The target is a DUF86 domain-containing protein from unclassified Elusimicrobiota.

Target sequence: MLDRERILAKSGELERYLKELDEVFPANIEEYKKIEKKRSCERILQLIIECLIDIAKLFVKNLRLGIPSGENDLLKKLSEAKVLSASSAAALQSMRGFRNILIHDYADVDDALVFKYVMENSGDFDKIRREFLEFLKNGK

Starting nanobody, numbered sequentially along the chain: EVQLVESGGGLVQAGGSLRLFCAASGFTIDDDDLAWLRQAPGKRREWVALINNIEFKLYADSVKDRFTISRDNAKNTVSLQMNSLKPEDTAIYFCARIDDNNNELWGQGTQVTVSS

Predicted complex (target, then binder):
Amino acid sequence: MLDRERILAKSGELERYLKELDEVFPANIEEYKKIEKKRSCERILQLIIECLIDIAKLFVKNLRLGIPSGENDLLKKLSEAKVLSASSAAALQSMRGFRNILIHDYADVDDALVFKYVMENSGDFDKIRREFLEFLKNGK
Amino acid sequence: EVQLVESGGGLVQAGGSLRLFCAASGFTIDDDDLAWLRQAPGKRREWVALINNIEFKLYADSVKDRFTISRDNAKNTVSLQMNSLKPEDTAIYFCARIDDNNNELWGQGTQVTVSS
């Protein structure tokens, strides 16, 4: 049984983060390199990706798709259950890899890597959110 | 024992190529994210390349189109093909694994030196 209230609440959280990223993220790399912009964007990106993973966890639990062995298995279960399209599940898997780059304290992250990643992939954040909501609407 | 061991480093002239290998033992890499990082003398360690379990790849902009990360799950290895090497690529190169529960494992590093 789907916990519609919790899933909708997390989706609202995600919408807030997406709006925050849109407001903060600069149009050019030179503005992004400023420390305030860089740190704000990296943190908001981390929150977005973690929120998407949290919603995915709610679906796996509520649909009783088994206990996942980890986050990649979680996303495989959702693709098999048709909660996410194959392309959206793959996109979220790549976002996990990107999040792993952001959370490491041991290494500098290439500014151009992060900036280009957002420019090229930010549309997938909302696409995945919409797929989650569409499934919730149709699954009752 | 759980470990990562890098190999393939050495001295090469600018414009040359090297291939680094990283062998995992004590665990299988099938569901892990794998990465190469590097640290030049006097500099902070930096991300070079990452590959996830479904072959999605990310590269630092400074190495894009010159370096290629690959994984071989059957041999339990990850590799880094480095082409068109420049003196600024001189560094200790580290292999890293982030498992599906976000636990990190690091190798000891292998030296790459690019002479001008």

All structures and binding outcomes here are computational predictions, and none has been measured.

## Trial 1: F56W

F56W, in CDR2, is superior to the starting design by the score. Phenylalanine rests against target S94, and tryptophan keeps that contact while also reaching target Y117. The larger ring probably helps by covering more of this helical surface, although hydrogen bonds elsewhere also shift. The variant becomes the parent sequence.

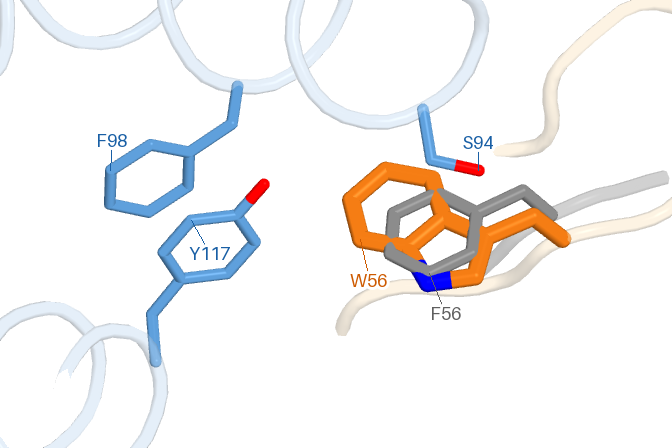
F56W beside target S94, F98 and Y117, with the old side chain gray, the new one orange and target residues blue. Throughout, dashed lines are the polar contacts of just the one model drawn; the text counts only contacts that most of the models share.

## Trial 2: D31W/W56M/D100H

By the score, D31W/W56M/D100H is far inferior, and the parent sequence stays. No reliable pose is predicted for the variant. In the parent, binder D31 forms a salt bridge with target K76, and binder D100 pairs with target R96 and R99. Losing these charge pairs may hurt, but their effect cannot be separated from that of W56M.

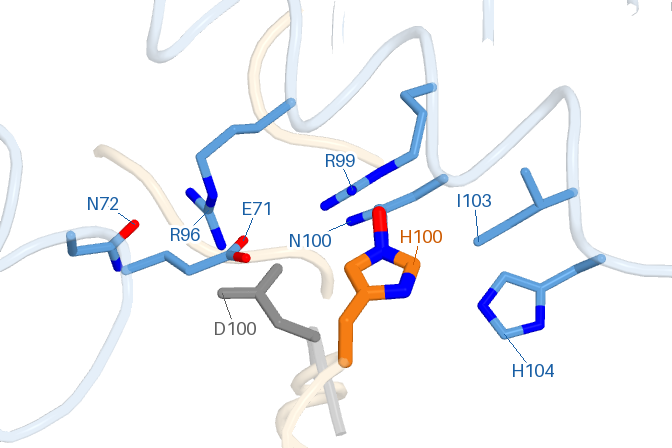
D100H with nearby target residues, including E71, R96, R99 and N100.

## Trial 3: W56M/L58Q/N102Y

The combination W56M/L58Q/N102Y scores as far inferior and is dropped. Its placement on the target is uncertain, so only the old contacts offer clues. Binder L58 sits against hydrophobic target F98, I101 and L113, where a polar glutamine is plausibly a poor match. The other mutations replace the ring touching target S94 and Y117 and the asparagine bonded to target H104, so any of them could contribute.

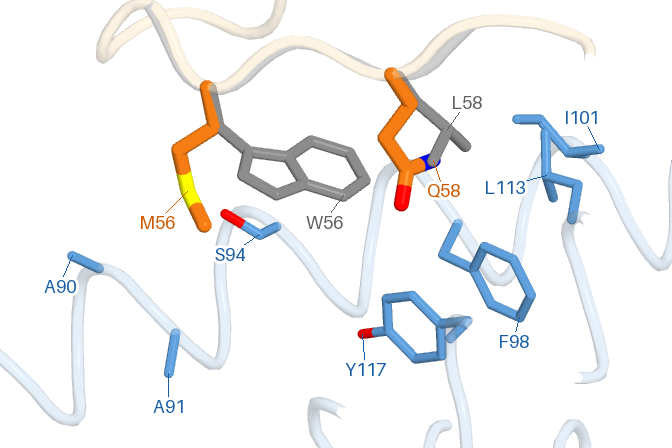
L58Q and W56M laid onto the parent's pose, near target S94, F98, I101, L113 and Y117.

## Trial 4: L50Y

With L50Y in CDR2, the design is superior by the score, and the mutation is carried forward. Leucine touches only target I101. Tyrosine lies across target G97, N100 and I101 and hydrogen bonds to N100. Glycine leaves room on a helix surface, which likely suits a flat ring with a polar tip for the neighboring asparagine.

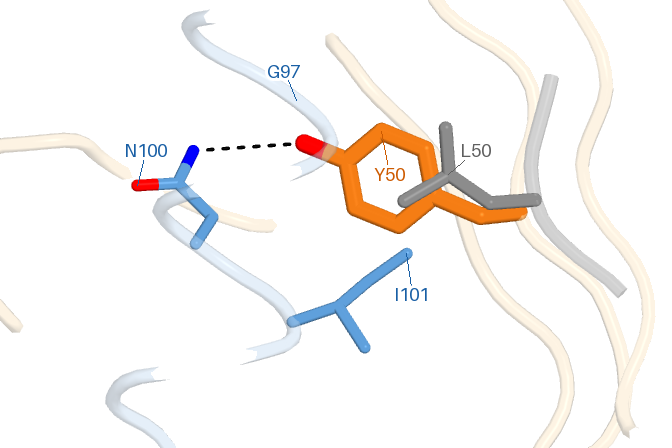
L50Y with target G97, N100 and I101.

## Trial 5: D31R/N53W/N101Q

D31R/N53W/N101Q earns a superior score and becomes the parent sequence. In CDR1, residue 31 keeps its backbone hydrogen bond to target N72 and trades a salt bridge with target K76 for one with D73. In CDR2, asparagine only touches target N72, whereas W53 lies against target N72, K76 and Q93 and hydrogen bonds to N72 and Q93. In CDR3, residue 101 goes from having no steady partner to bonding with the backbone of target S69. Each change could help, and this trial cannot divide the credit.

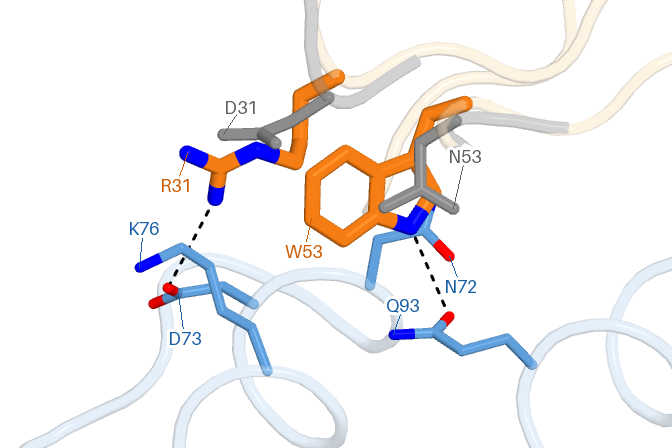
N53W and D31R beside target N72, D73, K76 and Q93.

## Trial 6: D33W/Y50H/D100A

Introducing D33W/Y50H/D100A gives a far inferior score, so none of these mutations is kept. The variant has no dependable pose. In the parent, binder D33 bonds to target N72 and pairs with R96, while binder Y50 bonds to target N100. Binder D100 hydrogen bonds to target S69 and the backbone from G70 to D73, at the start of a helix, where exposed amides typically welcome a carboxylate. Alanine cannot supply such side-chain bonds, though it is only one possible cause.

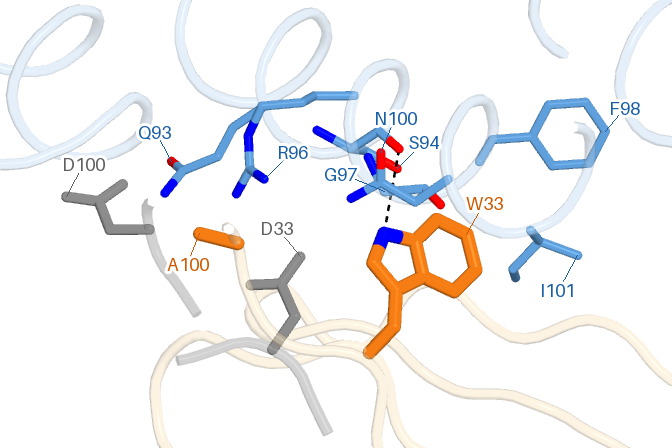
D100A and D33W, with target residues including Q93, R96, G97 and N100.

## Trial 7: W56Q

The score rates W56Q superior, and it joins the parent sequence. Tryptophan leans on target S94, G97 and F98. Glutamine keeps the S94 contact and adds hydrogen bonds to the backbone of target A90 and S94. Nearby, binder L58 gains target I101 and Y117 while losing L113. The new bonds, perhaps with this repacking, appear to be worth more than the ring's coverage.

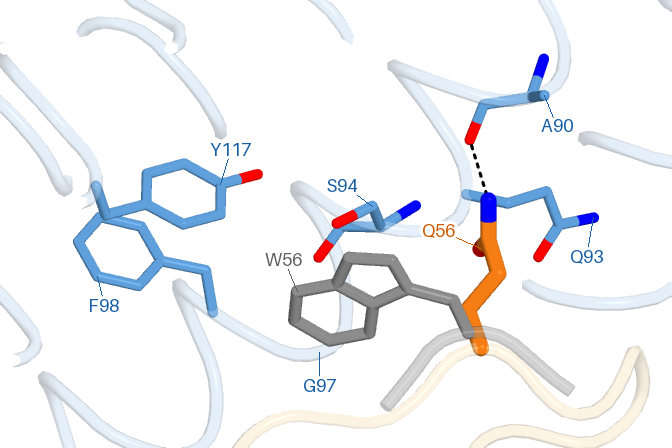
W56Q among target residues including A90, S94, G97 and F98.

## Trial 8: Y50R

Y50R is far inferior by the score, and tyrosine stays. The mutation removes the ring covering target G97, N100 and I101, along with the hydroxyl bonded to N100. The variant cannot be placed with confidence, so arginine's contacts are unknown. A flexible, charged chain probably substitutes poorly on a patch that accommodates leucine and favors tyrosine.

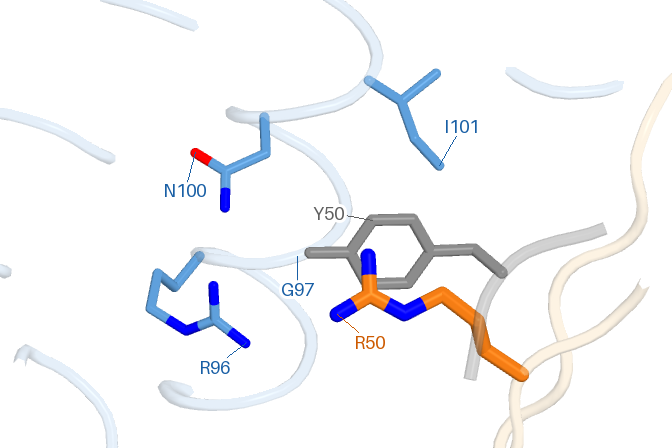
Y50R with target R96, G97, N100 and I101.

## Trial 9: N102L

The CDR3 mutation N102L proves far inferior in score and is discarded. In the parent, asparagine hydrogen bonds to target E71 and R96, whereas leucine only grazes them and their neighbors. Binder D33 also loses its bond to target N72, and binder Y50 loses contact with target N100. A nonpolar side chain among these charged residues seems to unsettle the wider polar network.

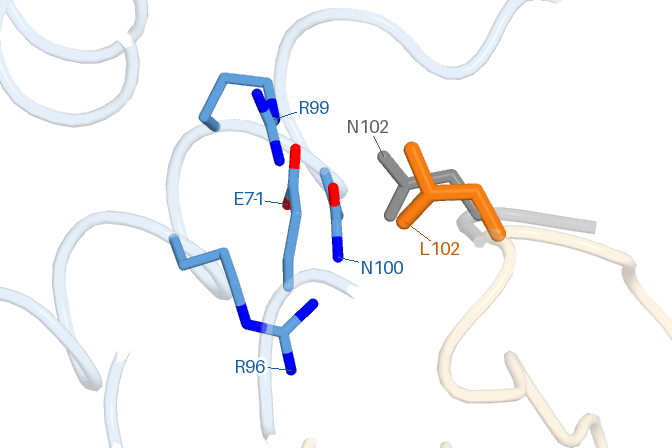
N102L near target E71, R96, R99 and N100.

## Trial 10: W53R

W53R scores as inferior to the parent sequence, which is retained. Arginine still touches target N72 and bonds to Q93, but it lacks tryptophan's hydrogen bond to N72 and its packing against target K76 and Q93. The broad ring apparently fits these side chains better than a narrow, flexible chain does.

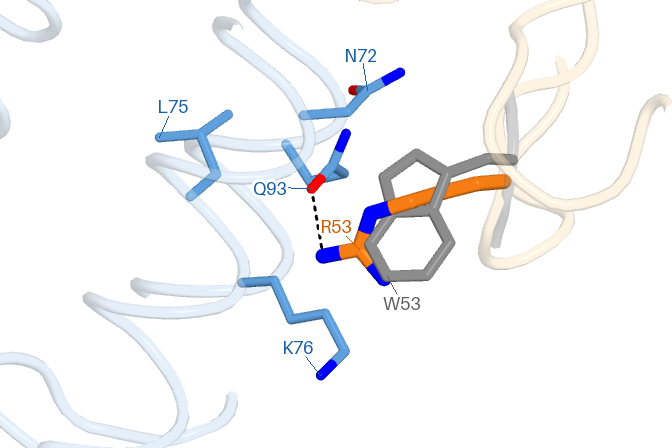
W53R beside target N72, L75, K76 and Q93.

## Trial 11: D99H

For D99H, in CDR3, the score is far inferior, and aspartate is kept. Both residues contact the target through their backbone, but the partner switches from target R96 to H104. Binder D33 and Y50 lose their bonds to target N72 and N100, respectively. Binder D100 gains a salt bridge with target R96 but also approaches the like-charged target E71. This suggests that D99 matters indirectly, by supporting the loop's arrangement.

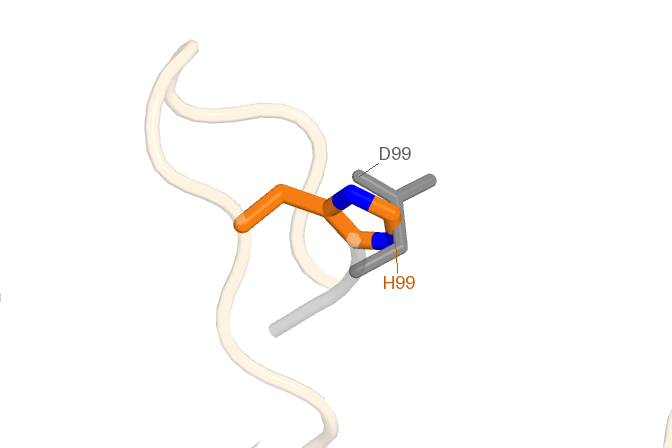
D99H with the parent binder laid onto the new pose and no target residue close enough to draw.

## Trial 12: I54V

I54V is about level with the parent sequence by the score and is not adopted. Isoleucine rests on target Q93, which the shorter valine hardly reaches. That contact appears to contribute little.

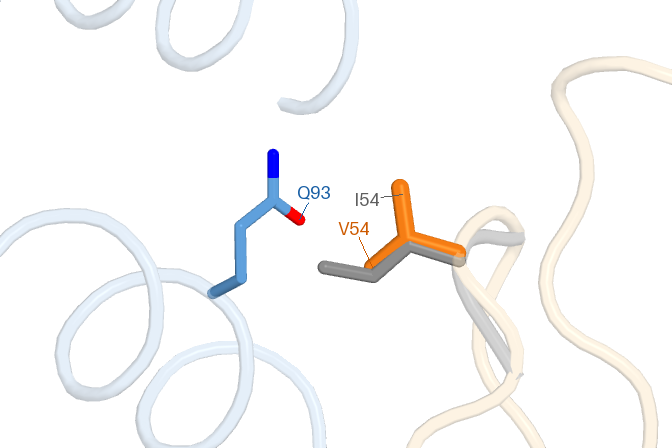
I54V next to target Q93.

## Trial 13: L58V

Shortening the side chain with L58V yields an inferior score, so leucine remains. Leucine contacts target F98, I101 and Y117. Valine keeps I101 and picks up target L113 but loses both aromatic partners. Hydrophobic character alone seems insufficient without the reach to meet those rings.

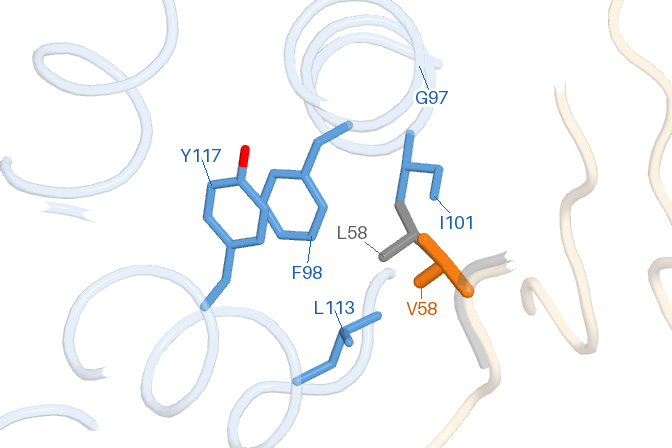
L58V with target G97, F98, I101, L113 and Y117.

## Trial 14: W53D

By the score, W53D is inferior, leaving the parent sequence unchanged. Aspartate preserves the hydrogen bond to target Q93 but gives up the bond to target N72 and all of the ring's packing. Since replacements of either charge fall short, tryptophan's advantage probably comes from its broad surface and its bond to N72.

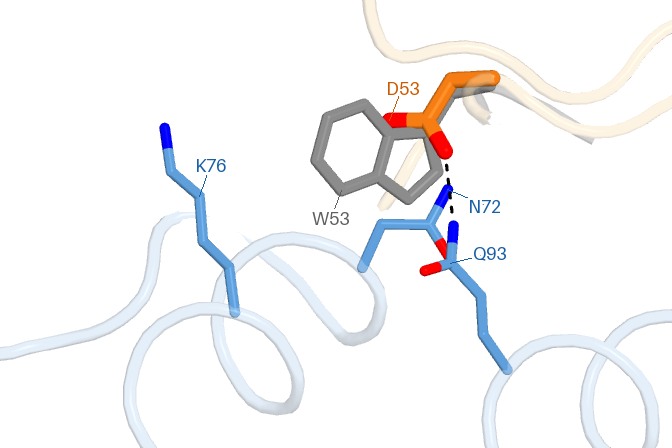
W53D beside target N72, K76 and Q93.

## Trial 15: Q56F

Q56F, which restores the starting residue, comes out far inferior in score and is set aside. Phenylalanine still touches target S94 but cannot make glutamine's hydrogen bonds to the backbone of target A90 and S94. Binder Y50 also stops packing against target N100. Together with trials 1 and 7, this suggests that a larger ring helps here, but hydrogen bonding to the helix helps more.

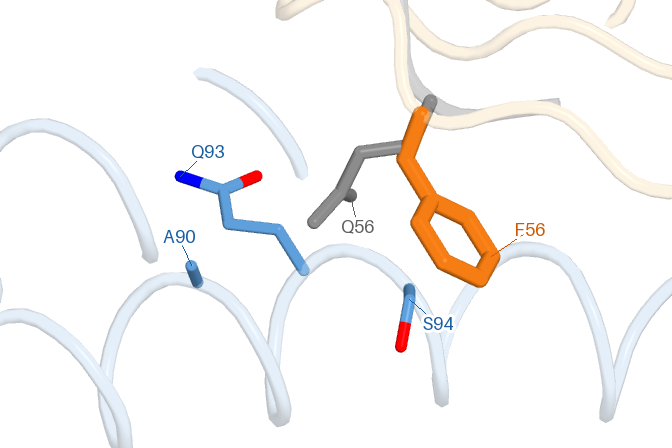
Q56F near target A90, Q93 and S94.

## Trial 16: I98T

I98T leaves the design far inferior by the score, and isoleucine stays. Either residue only brushes target R96 and N100, so the direct contacts do not explain the result. Elsewhere, binder Y50 loses its bond and packing with target N100, while binder N102 gains a bond to that residue and binder E104 and W106 reach target Y106. Isoleucine may help position its neighbors.

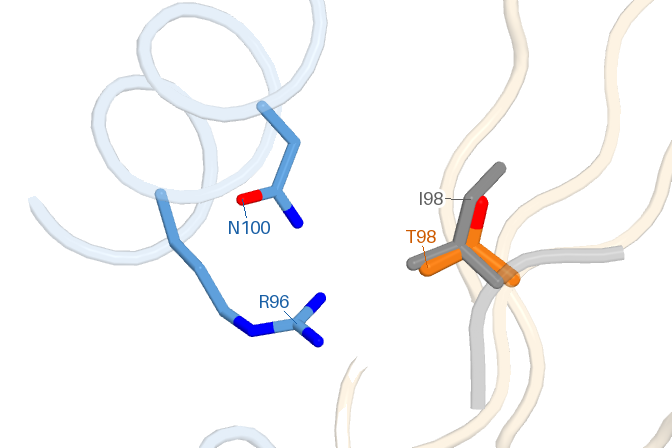
I98T with target R96 and N100.

## Trial 17: L58I/D100Y/Q101T

The score for L58I/D100Y/Q101T is far inferior, and the parent sequence stands. No trustworthy pose emerges. Tyrosine replaces the compact carboxylate at target S69 to D73, threonine shortens the residue that reaches the backbone of target S69, and isoleucine alters the shape facing target F98, I101 and Y117. Every variant that replaces binder D100 fares similarly, but each carries other mutations, so its importance remains an inference.

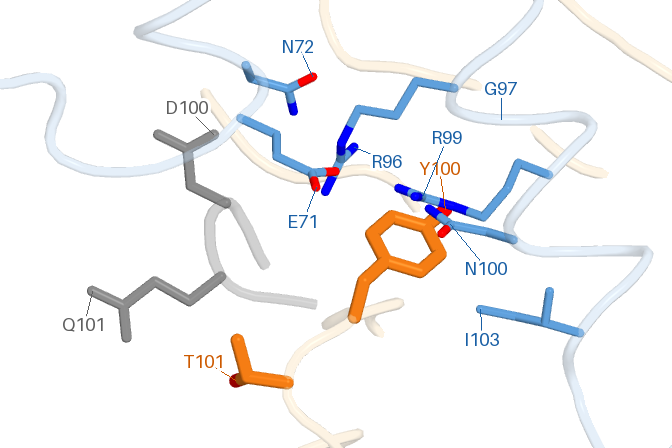
D100Y and Q101T laid onto the parent's pose, with target residues including E71, N72, R96 and N100.

## The resulting design

The best design is the one from trial 7, carrying D31R/L50Y/N53W/F56Q/N101Q. It is far superior to the start by the score, and its interface is predicted with confidence.

Final sequence: EVQLVESGGGLVQAGGSLRLFCAASGFTIDRDDLAWLRQAPGKRREWVAYINWIEQKLYADSVKDRFTISRDNAKNTVSLQMNSLKPEDTAIYFCARIDDQNNELWGQGTQVTVSS

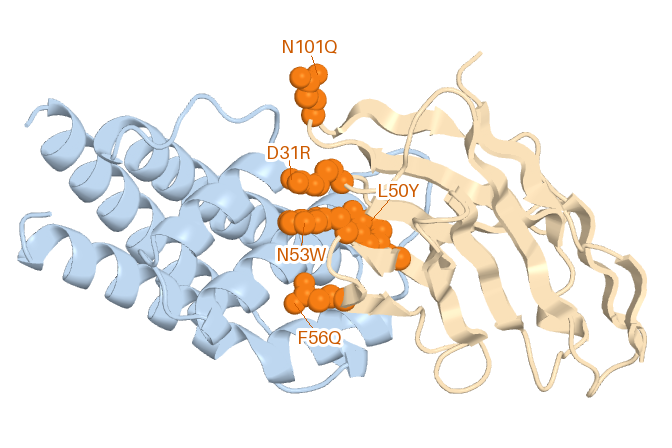
The whole final complex, with the target pale blue, the binder pale orange and side chains that differ from the start as orange spheres.

## What the target favors

In the binder's CDR2, the predictions favor aromatic residues that also hydrogen bond: Y50 over target G97, N100 and I101, and W53 against target N72, K76 and Q93. They prefer glutamine at binder position 56, bonded to the helix backbone, and leucine at 58, reaching target F98 and Y117. Binder position 54 accepts isoleucine or valine.

In CDR3, the favored pattern is largely polar, with binder D100 against target S69 to D73 and binder N102 bonded to target E71 and R96. Binder I98 and D99 are worth keeping despite little direct side-chain contact. Binder R31 and Q101 belong to the best design but are never tested alone. Framework residues R44, R45 and W47 meet the target loop around D108, and binder residues 60 to 62 meet target D110, though no trial probes them.

The predictions argue against charged replacements at binder positions 50 and 53, phenylalanine at 56, a shorter side chain at 58, threonine at 98, histidine at 99 and leucine at 102. Several of the largest setbacks coincide with lost contact between binder Y50 and target N100, so that pairing is worth checking even when a mutation lies elsewhere.